Side-chain replacements in a minibinder against a CDGSH domain protein

The target is an iron-binding zinc finger CDGSH type domain-containing protein from Diacronema lutheri, possibly a single domain of it: MSSNIDPVSLTLGLGLGMVLMASIRRLSTAEKAGLCNPGIMKDQPKVATMAKVKDVEDLLKEKPAVAYCRCWRSKTFPFCDGSHAKFNEASGDNTGPLVFK

Our starting minibinder has 92 residues: GPLSRRLRRELAEAAGIFMMLKQGDDAAADAFVELIIDASEEVQDLLFEMMVKRMTPKDMRRAIRALRRYARRNPRKRKIARDLIEFLQLMQ

Predicted starting complex, target first:
């Protein structure tokens, strides 16, 4: 008796495995692609920043402008560090900071 | 985390390029722009930090001129160059 691998069963097994892995990858990608904020202050239930007018005015005494991040990629969050430039190049988006002068 | 010898050398070279930009070296300004757009994430992070914290208005104007030269040489990179120019203009 020769040992034959059923080609229909093998094809279905490989196909199901590939569909499952592709589905897992698509689900993970969709979850990440759905996030506006992929990594800033994730230890908090919500990221909300209070910017008091007096504090902004004090900063403007030392700087020509105060710019706040709107791309969720700044390493000096909540302040803009120019990361929107890299994010826009990679994503095709048009983000930029909120600027006070 | 601990830095490899190669990474430490790359970071030191990038910092040197930034310091030469501050001294008025236009070739260093061109090199700075290439690194801030195309280098590894670690080098980019250092240079973005130095750009935000250590540039005077004179340094920023020099970097802006270098970004304009870069955009002329690299038309497909005009968007990132424009974003960086606008950012530096805000900080002047």
């Amino acid at each position: 008796m020769s040992s034959n691998i059923d080609p229909v069963s093998l094809t279905l097994g490989l196909g199901l495995g590939m569909v499952l892995m592709a589905s897992i990858r698509r689900l993970s990608t969709a979850e990440k692609a759905g996030l506006c904020n992929p990594g800033i202050m994730k230890d908090q239930p919500k990221v909300a920043t209070m910017a008091k007018v007096k504090d902004v005015e004090d900063l403007l005494k030392e700087k020509p402008a105060v710019a706040y991040c709107r791309c969720w990629r700044s390493k000096t969050f909540p302040f803009c560090d120019g990361s929107h430039a890299k994010f826009n190049e990679a994503s095709g988006d048009n983000t930029g900071p909120l600027v006070f002068k | 985390g601990p830095l490899s010898r190669r990474l430490r050398r790359e970071l030191a070279e990038a910092a040197g390029i930034f310091m030469m930009l501050k001294q008025g070296d236009d070739a260093a300004a061109d090199a700075f722009v290439e690194l801030i757009i195309d280098a590894s994430e670690e080098v980019q992070d250092l240079l973005f930090e130095m750009m935000v914290k250590r540039m005077t208005p004179k340094d920023m104007r020099r970097a802006i001129r270098a970004l304009r030269r870069y955009a002329r040489r690299n038309p497909r990179k005009r968007k990132i160059a424009r974003d960086l120019i606008e950012f530096l203009q805000l900080m002047q």

The site comprises a short target helix spanning H84 to E89, loop residues including K75, C80 and D81, and strand residues A67 and V99. The binder approaches it with helices 3 and 5. All structures and binding effects here are computed rather than measured, and may be mistaken. Each mutant is made from the best design so far, the reference, and compared with it.

Mutant 1. D45->N and K77->L remove binder salt bridges to target K75 and E89, respectively. The predicted affinity is severely compromised. No reliable docking arrangement emerges, perhaps because neither neutral side chain can sustain the charge pairing.

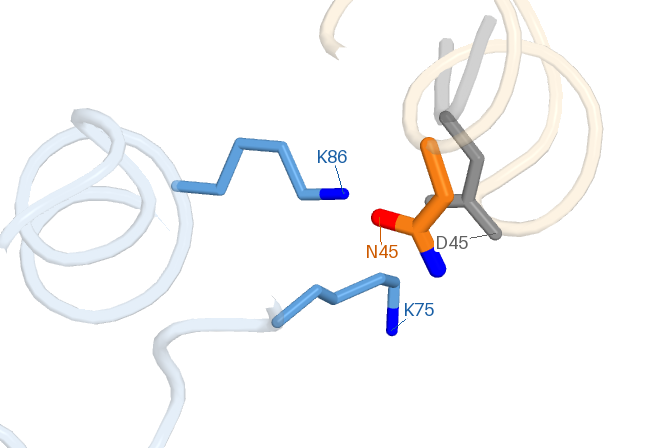
D45->N is overlaid on the earlier pose near target K75 and K86, with old side chains gray, new ones orange and target residues blue. The close-ups each come from a single predicted structure, whose polar contacts are dashed; a bond that most other predictions lack is treated as absent in the text.

Mutant 2. We have A39->G, F48->G and E49->P. Only F48 touches the target steadily, at G82 and K86. In predicted binding, this is a large improvement, and it becomes the reference. G39 stays clear, G48 grazes target D81, and P49 rests against T76 and D81. Binder E41 gains a salt bridge to K75, F87 reaches P97, and L90's backbone hydrogen-bonds to K101, while K77 loses its bridge. The binder may be seating itself differently, though no single replacement can take credit.

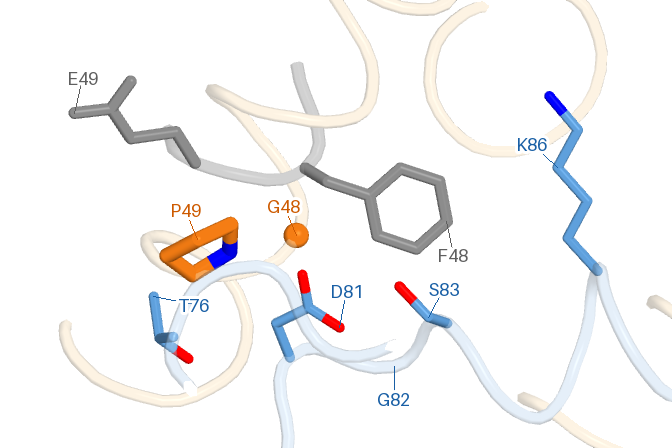
F48->G and E49->P are shown with target T76, D81, G82 and K86.

Mutant 3. R76->D changes a loop residue grazing target E89, and M91->D changes a helix 5 residue lying on target A65, A67 and V99. The binder is predicted to bind far less avidly. D76 still grazes E89, D91 only brushes K63, P64 and A65, and binder E41 and P49 lose their contacts. Carboxylates probably suit neither an acidic neighbor nor a nonpolar patch.

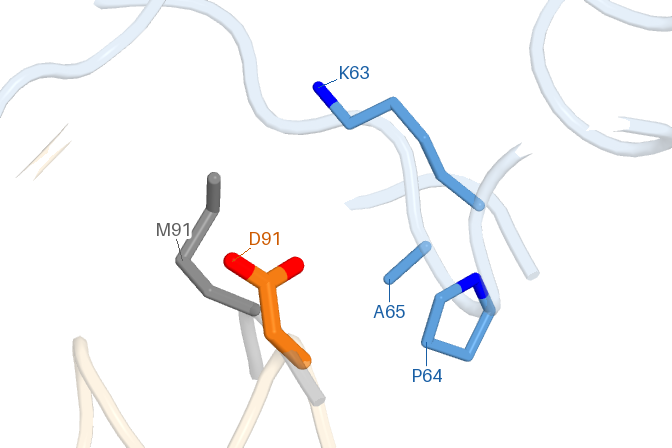
M91->D is shown near target K63, P64 and A65, with the old binder overlaid on the new pose.

Mutant 4. This combines E41->D, R76->E and D83->P. E41 pairs with target K75, R76 grazes E89, and D83 touches A85 and hydrogen-bonds to N88. Computed affinity falls sharply. The complex has no dependable geometry. Proline cannot supply that hydrogen bond and may distort helix 5, although its companions could contribute.

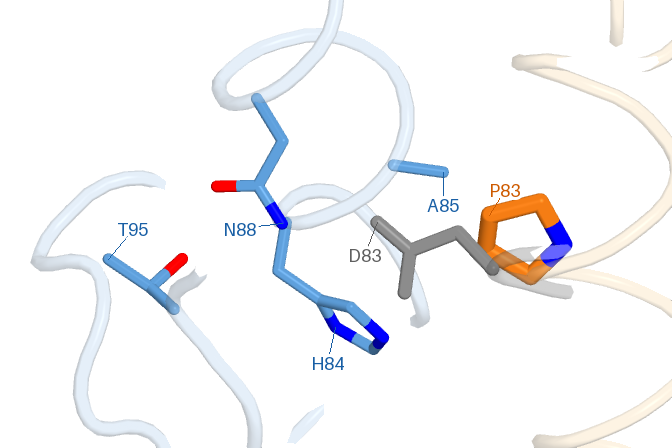
D83->P is shown with target H84, A85, N88 and T95.

Mutant 5. K77->E reverses a charge beside target E89, and D83->I replaces the partner of target N88. For predicted binding, this is a long step backward. The placement is again uncertain. Charge repulsion and a missing hydrogen bond are both plausible causes.

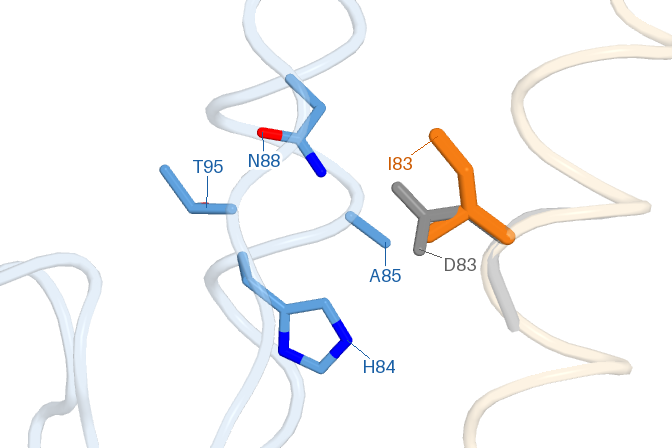
D83->I is overlaid on the earlier pose near target H84, A85 and N88.

Mutant 6. I80->Y enlarges a residue touching target A85 and E89, while D83->R reverses the charge facing N88. Much less avid binding is expected. Y80 adds contact with target K86, and R83 forms a salt bridge to E89 but no hydrogen bond to N88. The new contacts may not compensate for that short polar link.

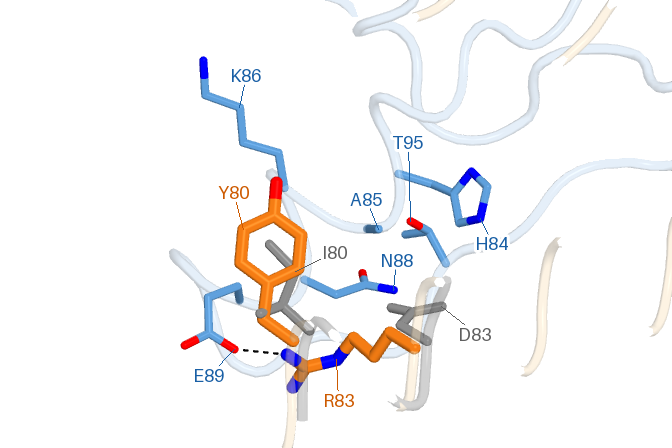
I80->Y and D83->R are shown with target A85, K86, N88 and E89.

Mutant 7. L84->I alters a contact with target A85, and F87->Y adds a hydroxyl to the ring lying on target C80, H84 and P97. Modelled affinity is badly compromised. I84 keeps A85. Y87 hydrogen-bonds to the C80 backbone but leaves P97, and binder P49 leaves D81. The hydroxyl may be awkward to accommodate in this snug spot.

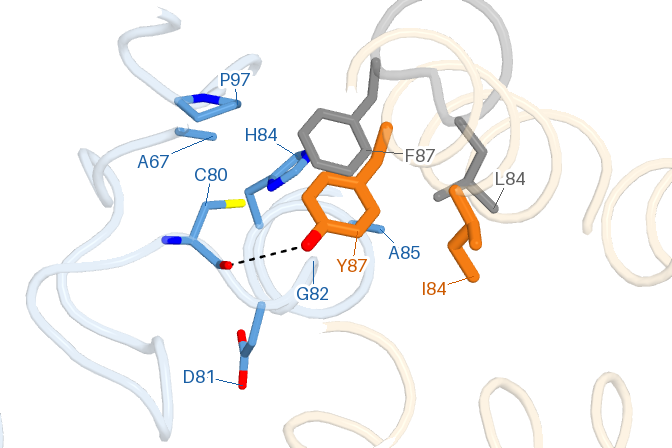
F87->Y and L84->I are shown with target C80, H84, A85 and P97.

Mutant 8. D45->M replaces the charged partner of target K75, and F87->M replaces the ring on C80, H84 and P97. Predicted binding falls far behind the reference. M45 touches K75 without a salt bridge, M87 retains only H84, and binder L90 loses its hydrogen bond. Flexible methionine seems a poor substitute for a charge or a flat ring, despite new contacts elsewhere.

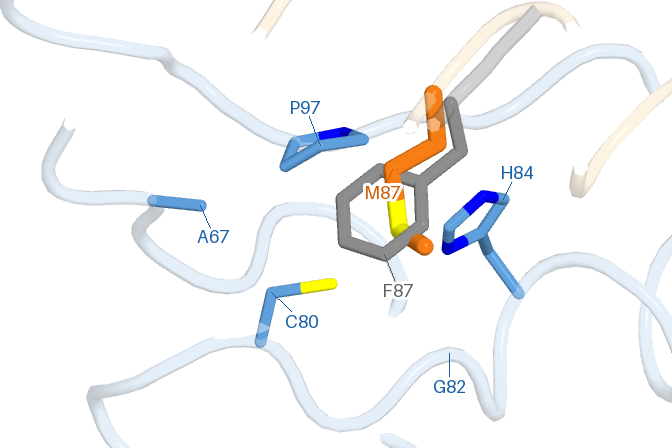
F87->M is shown with target C80, H84 and P97.

Mutant 9. A27->R changes a helix 2 residue with no steady target contact. K79->R changes a helix 5 residue that hydrogen-bonds to the target backbone at N88 and D93. The binder is predicted to bind more avidly, and both replacements enter the reference. R27 stays clear and R79 merely grazes target E89, so the contacts do not explain the gain.

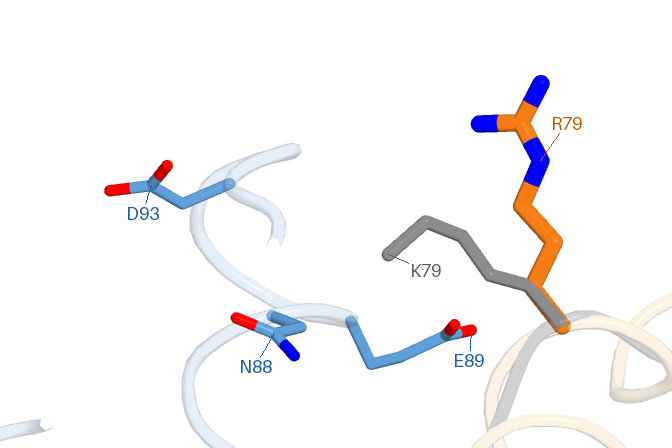
K79->R is shown with target N88, E89 and D93.

Mutant 10. R76->Q neutralizes a residue grazing target E89, and D83->R replaces the partner of target N88. Predicted affinity is heavily compromised. No convincing complex forms. Its overlap with mutant 6 casts suspicion on replacing D83.

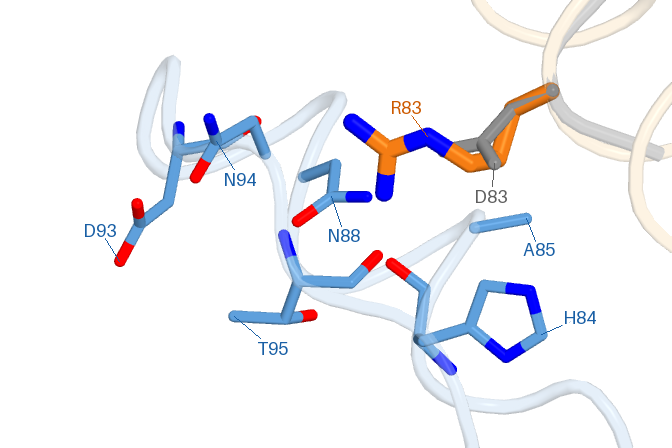
D83->R is overlaid on the earlier pose near target A85, N88 and D93.

Mutant 11. Here are D45->E, K53->H and L90->I. D45 pairs with target K75, K53 grazes K63, and L90's backbone hydrogen-bonds to K101. In computed binding, this is a step backward. H53 hydrogen-bonds to target K63 and the C80 backbone and touches F79, while I90 keeps K101 and adds V99. However, E45 loses the salt bridge, suggesting that length matters there as well as charge.

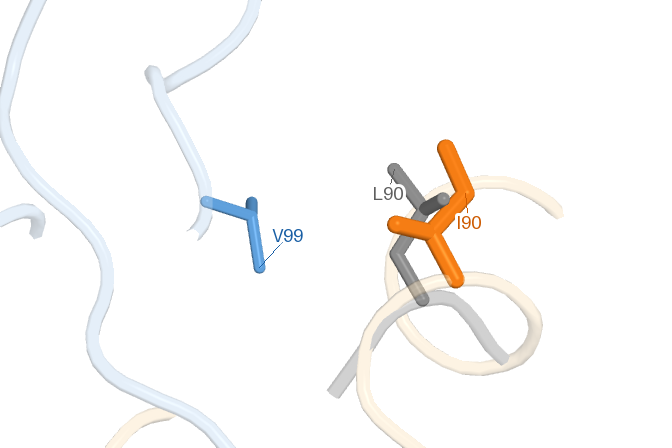
L90->I is shown with target V99.

Mutant 12. R76->K keeps the positive charge near target E89, while D83->F puts a ring at the contact with A85 and N88. The binder is expected to bind far less avidly. Its position cannot be predicted with confidence. Since lysine is a conservative choice, the bulky ring, unable to make aspartate's hydrogen bond, is the likelier cause.

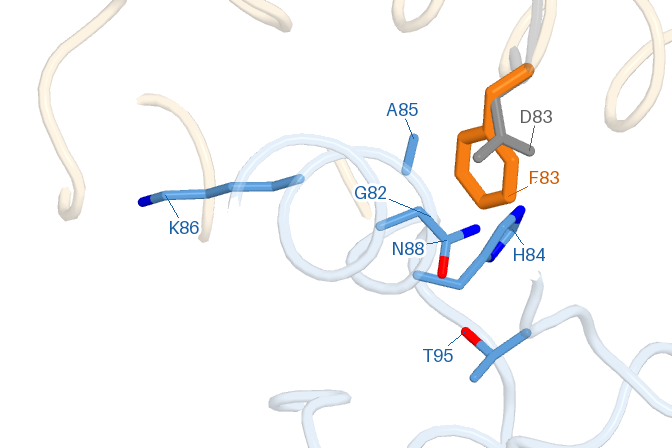
D83->F is overlaid on the earlier pose near target H84, A85 and N88.

Mutant 13. F87->Y modifies the ring on target C80, H84 and P97, and M91->V shortens the residue on A65, A67 and V99. Predicted affinity drops steeply. Y87 keeps all three neighbors, V91 keeps only A65, and binder P49 leaves D81. Both the extra hydroxyl and valine's poor fit in a helix may contribute.

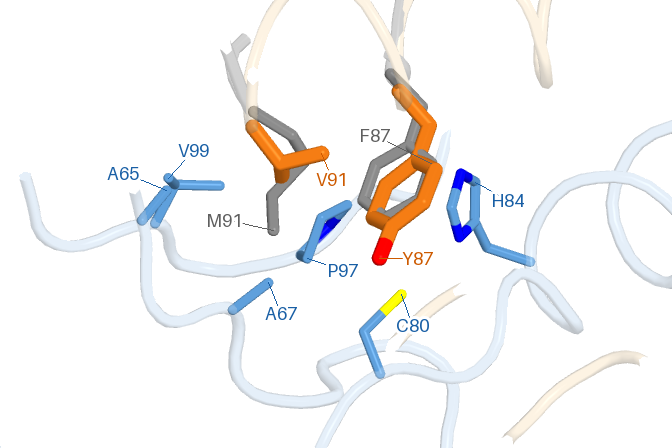
F87->Y and M91->V are shown with target A65, C80, H84, P97 and V99.

Mutant 14. P49->R changes the contact with target T76 and D81, and I80->F the contact with A85 and E89. Modelled binding is a step down from the reference. F80 adds target K86, whereas R49 keeps only T76. Compact proline may fit against this target loop better, but the two effects are not separated.

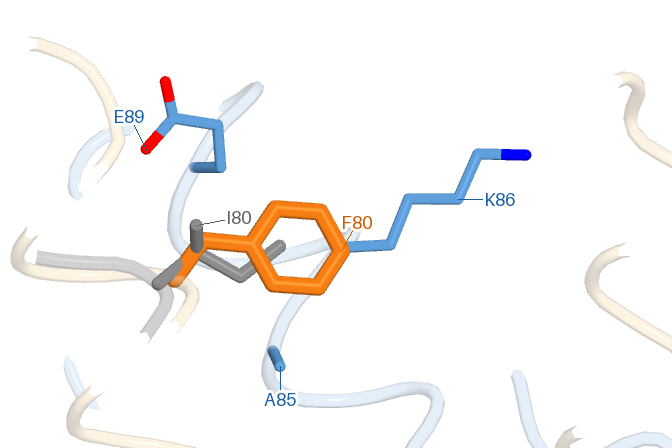
I80->F is shown with target A85, K86 and E89.

Mutant 15. E41->K reverses the charge paired with target K75, and M91->I alters the residue on A65, A67 and V99. The binder is predicted to bind less avidly. K41 sits close to K75, presumably repelling it, and I91, branched near its backbone like valine, retains only A65.

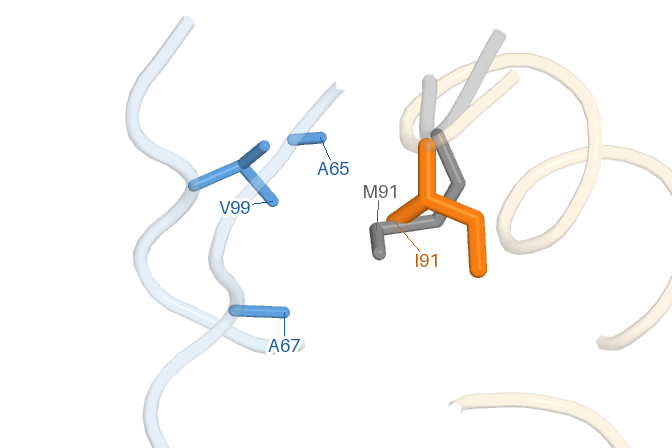
M91->I is shown with target A65, A67 and V99.

Mutant 16. P57->I changes a helix 4 residue grazing target P64, and M91->V changes the contact with A65, A67 and V99. Computed affinity is compromised. I57 has no steady partner, and V91 again touches only A65. The recurring pattern suggests that beta-branched side chains suit position 91 poorly.

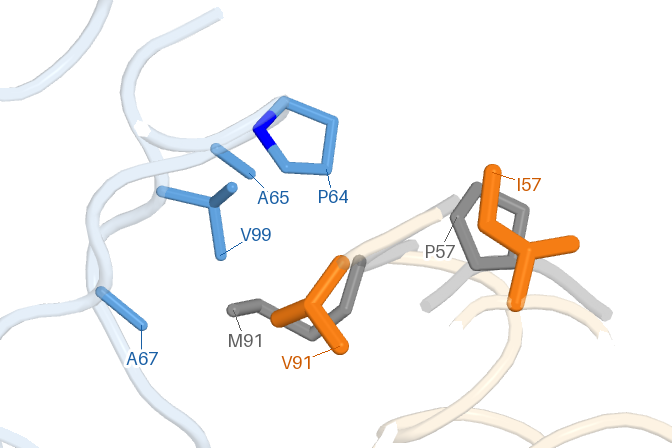
M91->V and P57->I are shown with target P64, A65, A67 and V99.

Mutant 17. L21->A trims a helix 1 residue with no steady target contact, and G48->L adds a side chain beside target D81. In predicted binding, this is neither a clear gain nor a loss, so the reference stays. A21 remains clear, and L48 takes up contact with D81 as binder P49 gives it up, perhaps an even exchange.

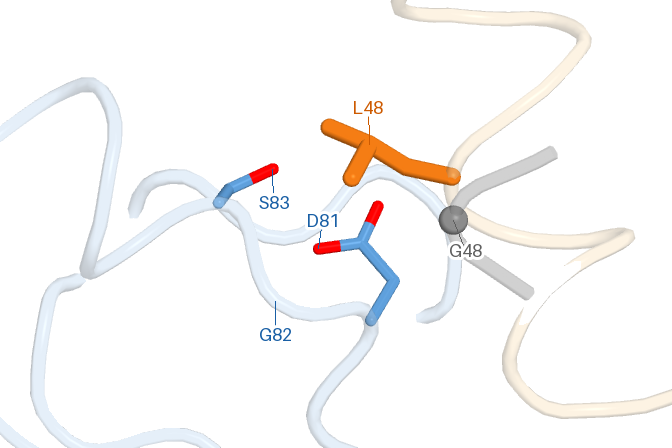
G48->L is shown with target D81, G82 and S83.

Mutant 18. V52->I enlarges a helix 3 residue on target C80 and D81, and F87->Y modifies the ring on C80, H84 and P97. Far less avid binding is expected. Both keep their neighbors, and Y87 adds target G82, so the contacts offer no explanation. Tyrosine is the common factor with mutants 7 and 13, possibly because its hydroxyl is costly to bury.

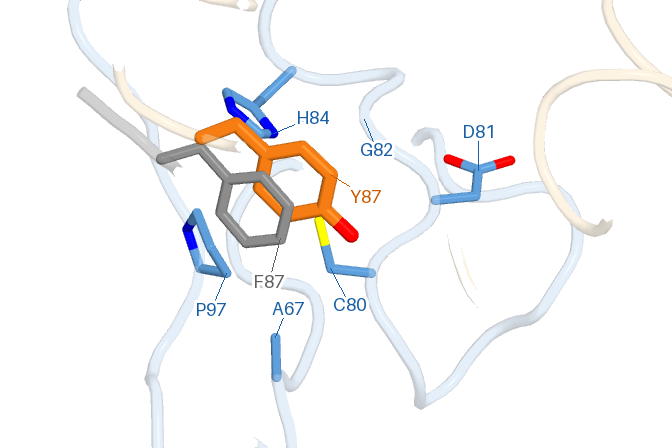
F87->Y is shown with target C80, G82, H84 and P97.

Mutant 19. I80->F changes the contact with target A85 and E89, and M91->L the contact with A65, A67 and V99. Predicted affinity is improved, and this becomes the reference. F80 adds target K86, binder Q44 settles against K86, and binder L90 reaches V99. L91 only brushes P64, A65 and A67, so close packing there seems dispensable, and leucine's helix preference may matter more. F80 also appears in mutant 14, so credit stays with the pair.

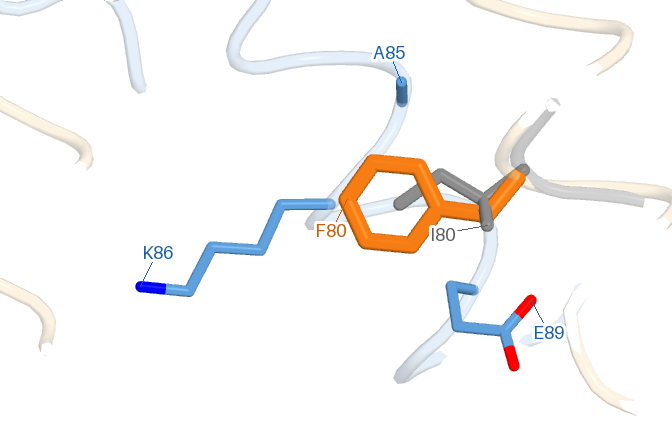
I80->F is shown with target A85, K86 and E89.

The best design overall is mutant 19, with a confidently modelled interface and far better predicted binding than the start. It carries A27->R, A39->G, F48->G, E49->P, K79->R, I80->F and M91->L.

Its sequence is: GPLSRRLRRELAEAAGIFMMLKQGDDRAADAFVELIIDGSEEVQDLLGPMMVKRMTPKDMRRAIRALRRYARRNPRKRRFARDLIEFLQLLQ

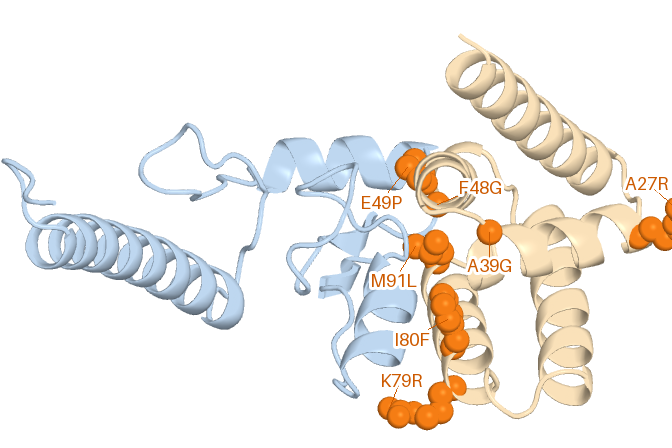
The final complex shows the target in pale blue, the binder in pale orange, and side chains differing from the start as orange spheres.

What does this target want? Since replacements always come in groups, the preferences are inferred. On binder helix 5, the predictions favor phenylalanine at 87 against target C80, H84 and P97, and aspartate at 83 hydrogen-bonding to N88. Around these they favor nonpolar side chains: F80 and L84 on the target helix, L90 on V99, and leucine or methionine at 91. On helix 3, they favor aspartate at 45 paired with target K75, glutamine at 44 against K86, and compact P49 and V52 beside D81, with room for glycine or leucine at 48.

The predictions argue against replacing D45 or D83, against tyrosine or methionine at 87, against aspartate or beta-branching at 91, and against a positive charge facing target K75.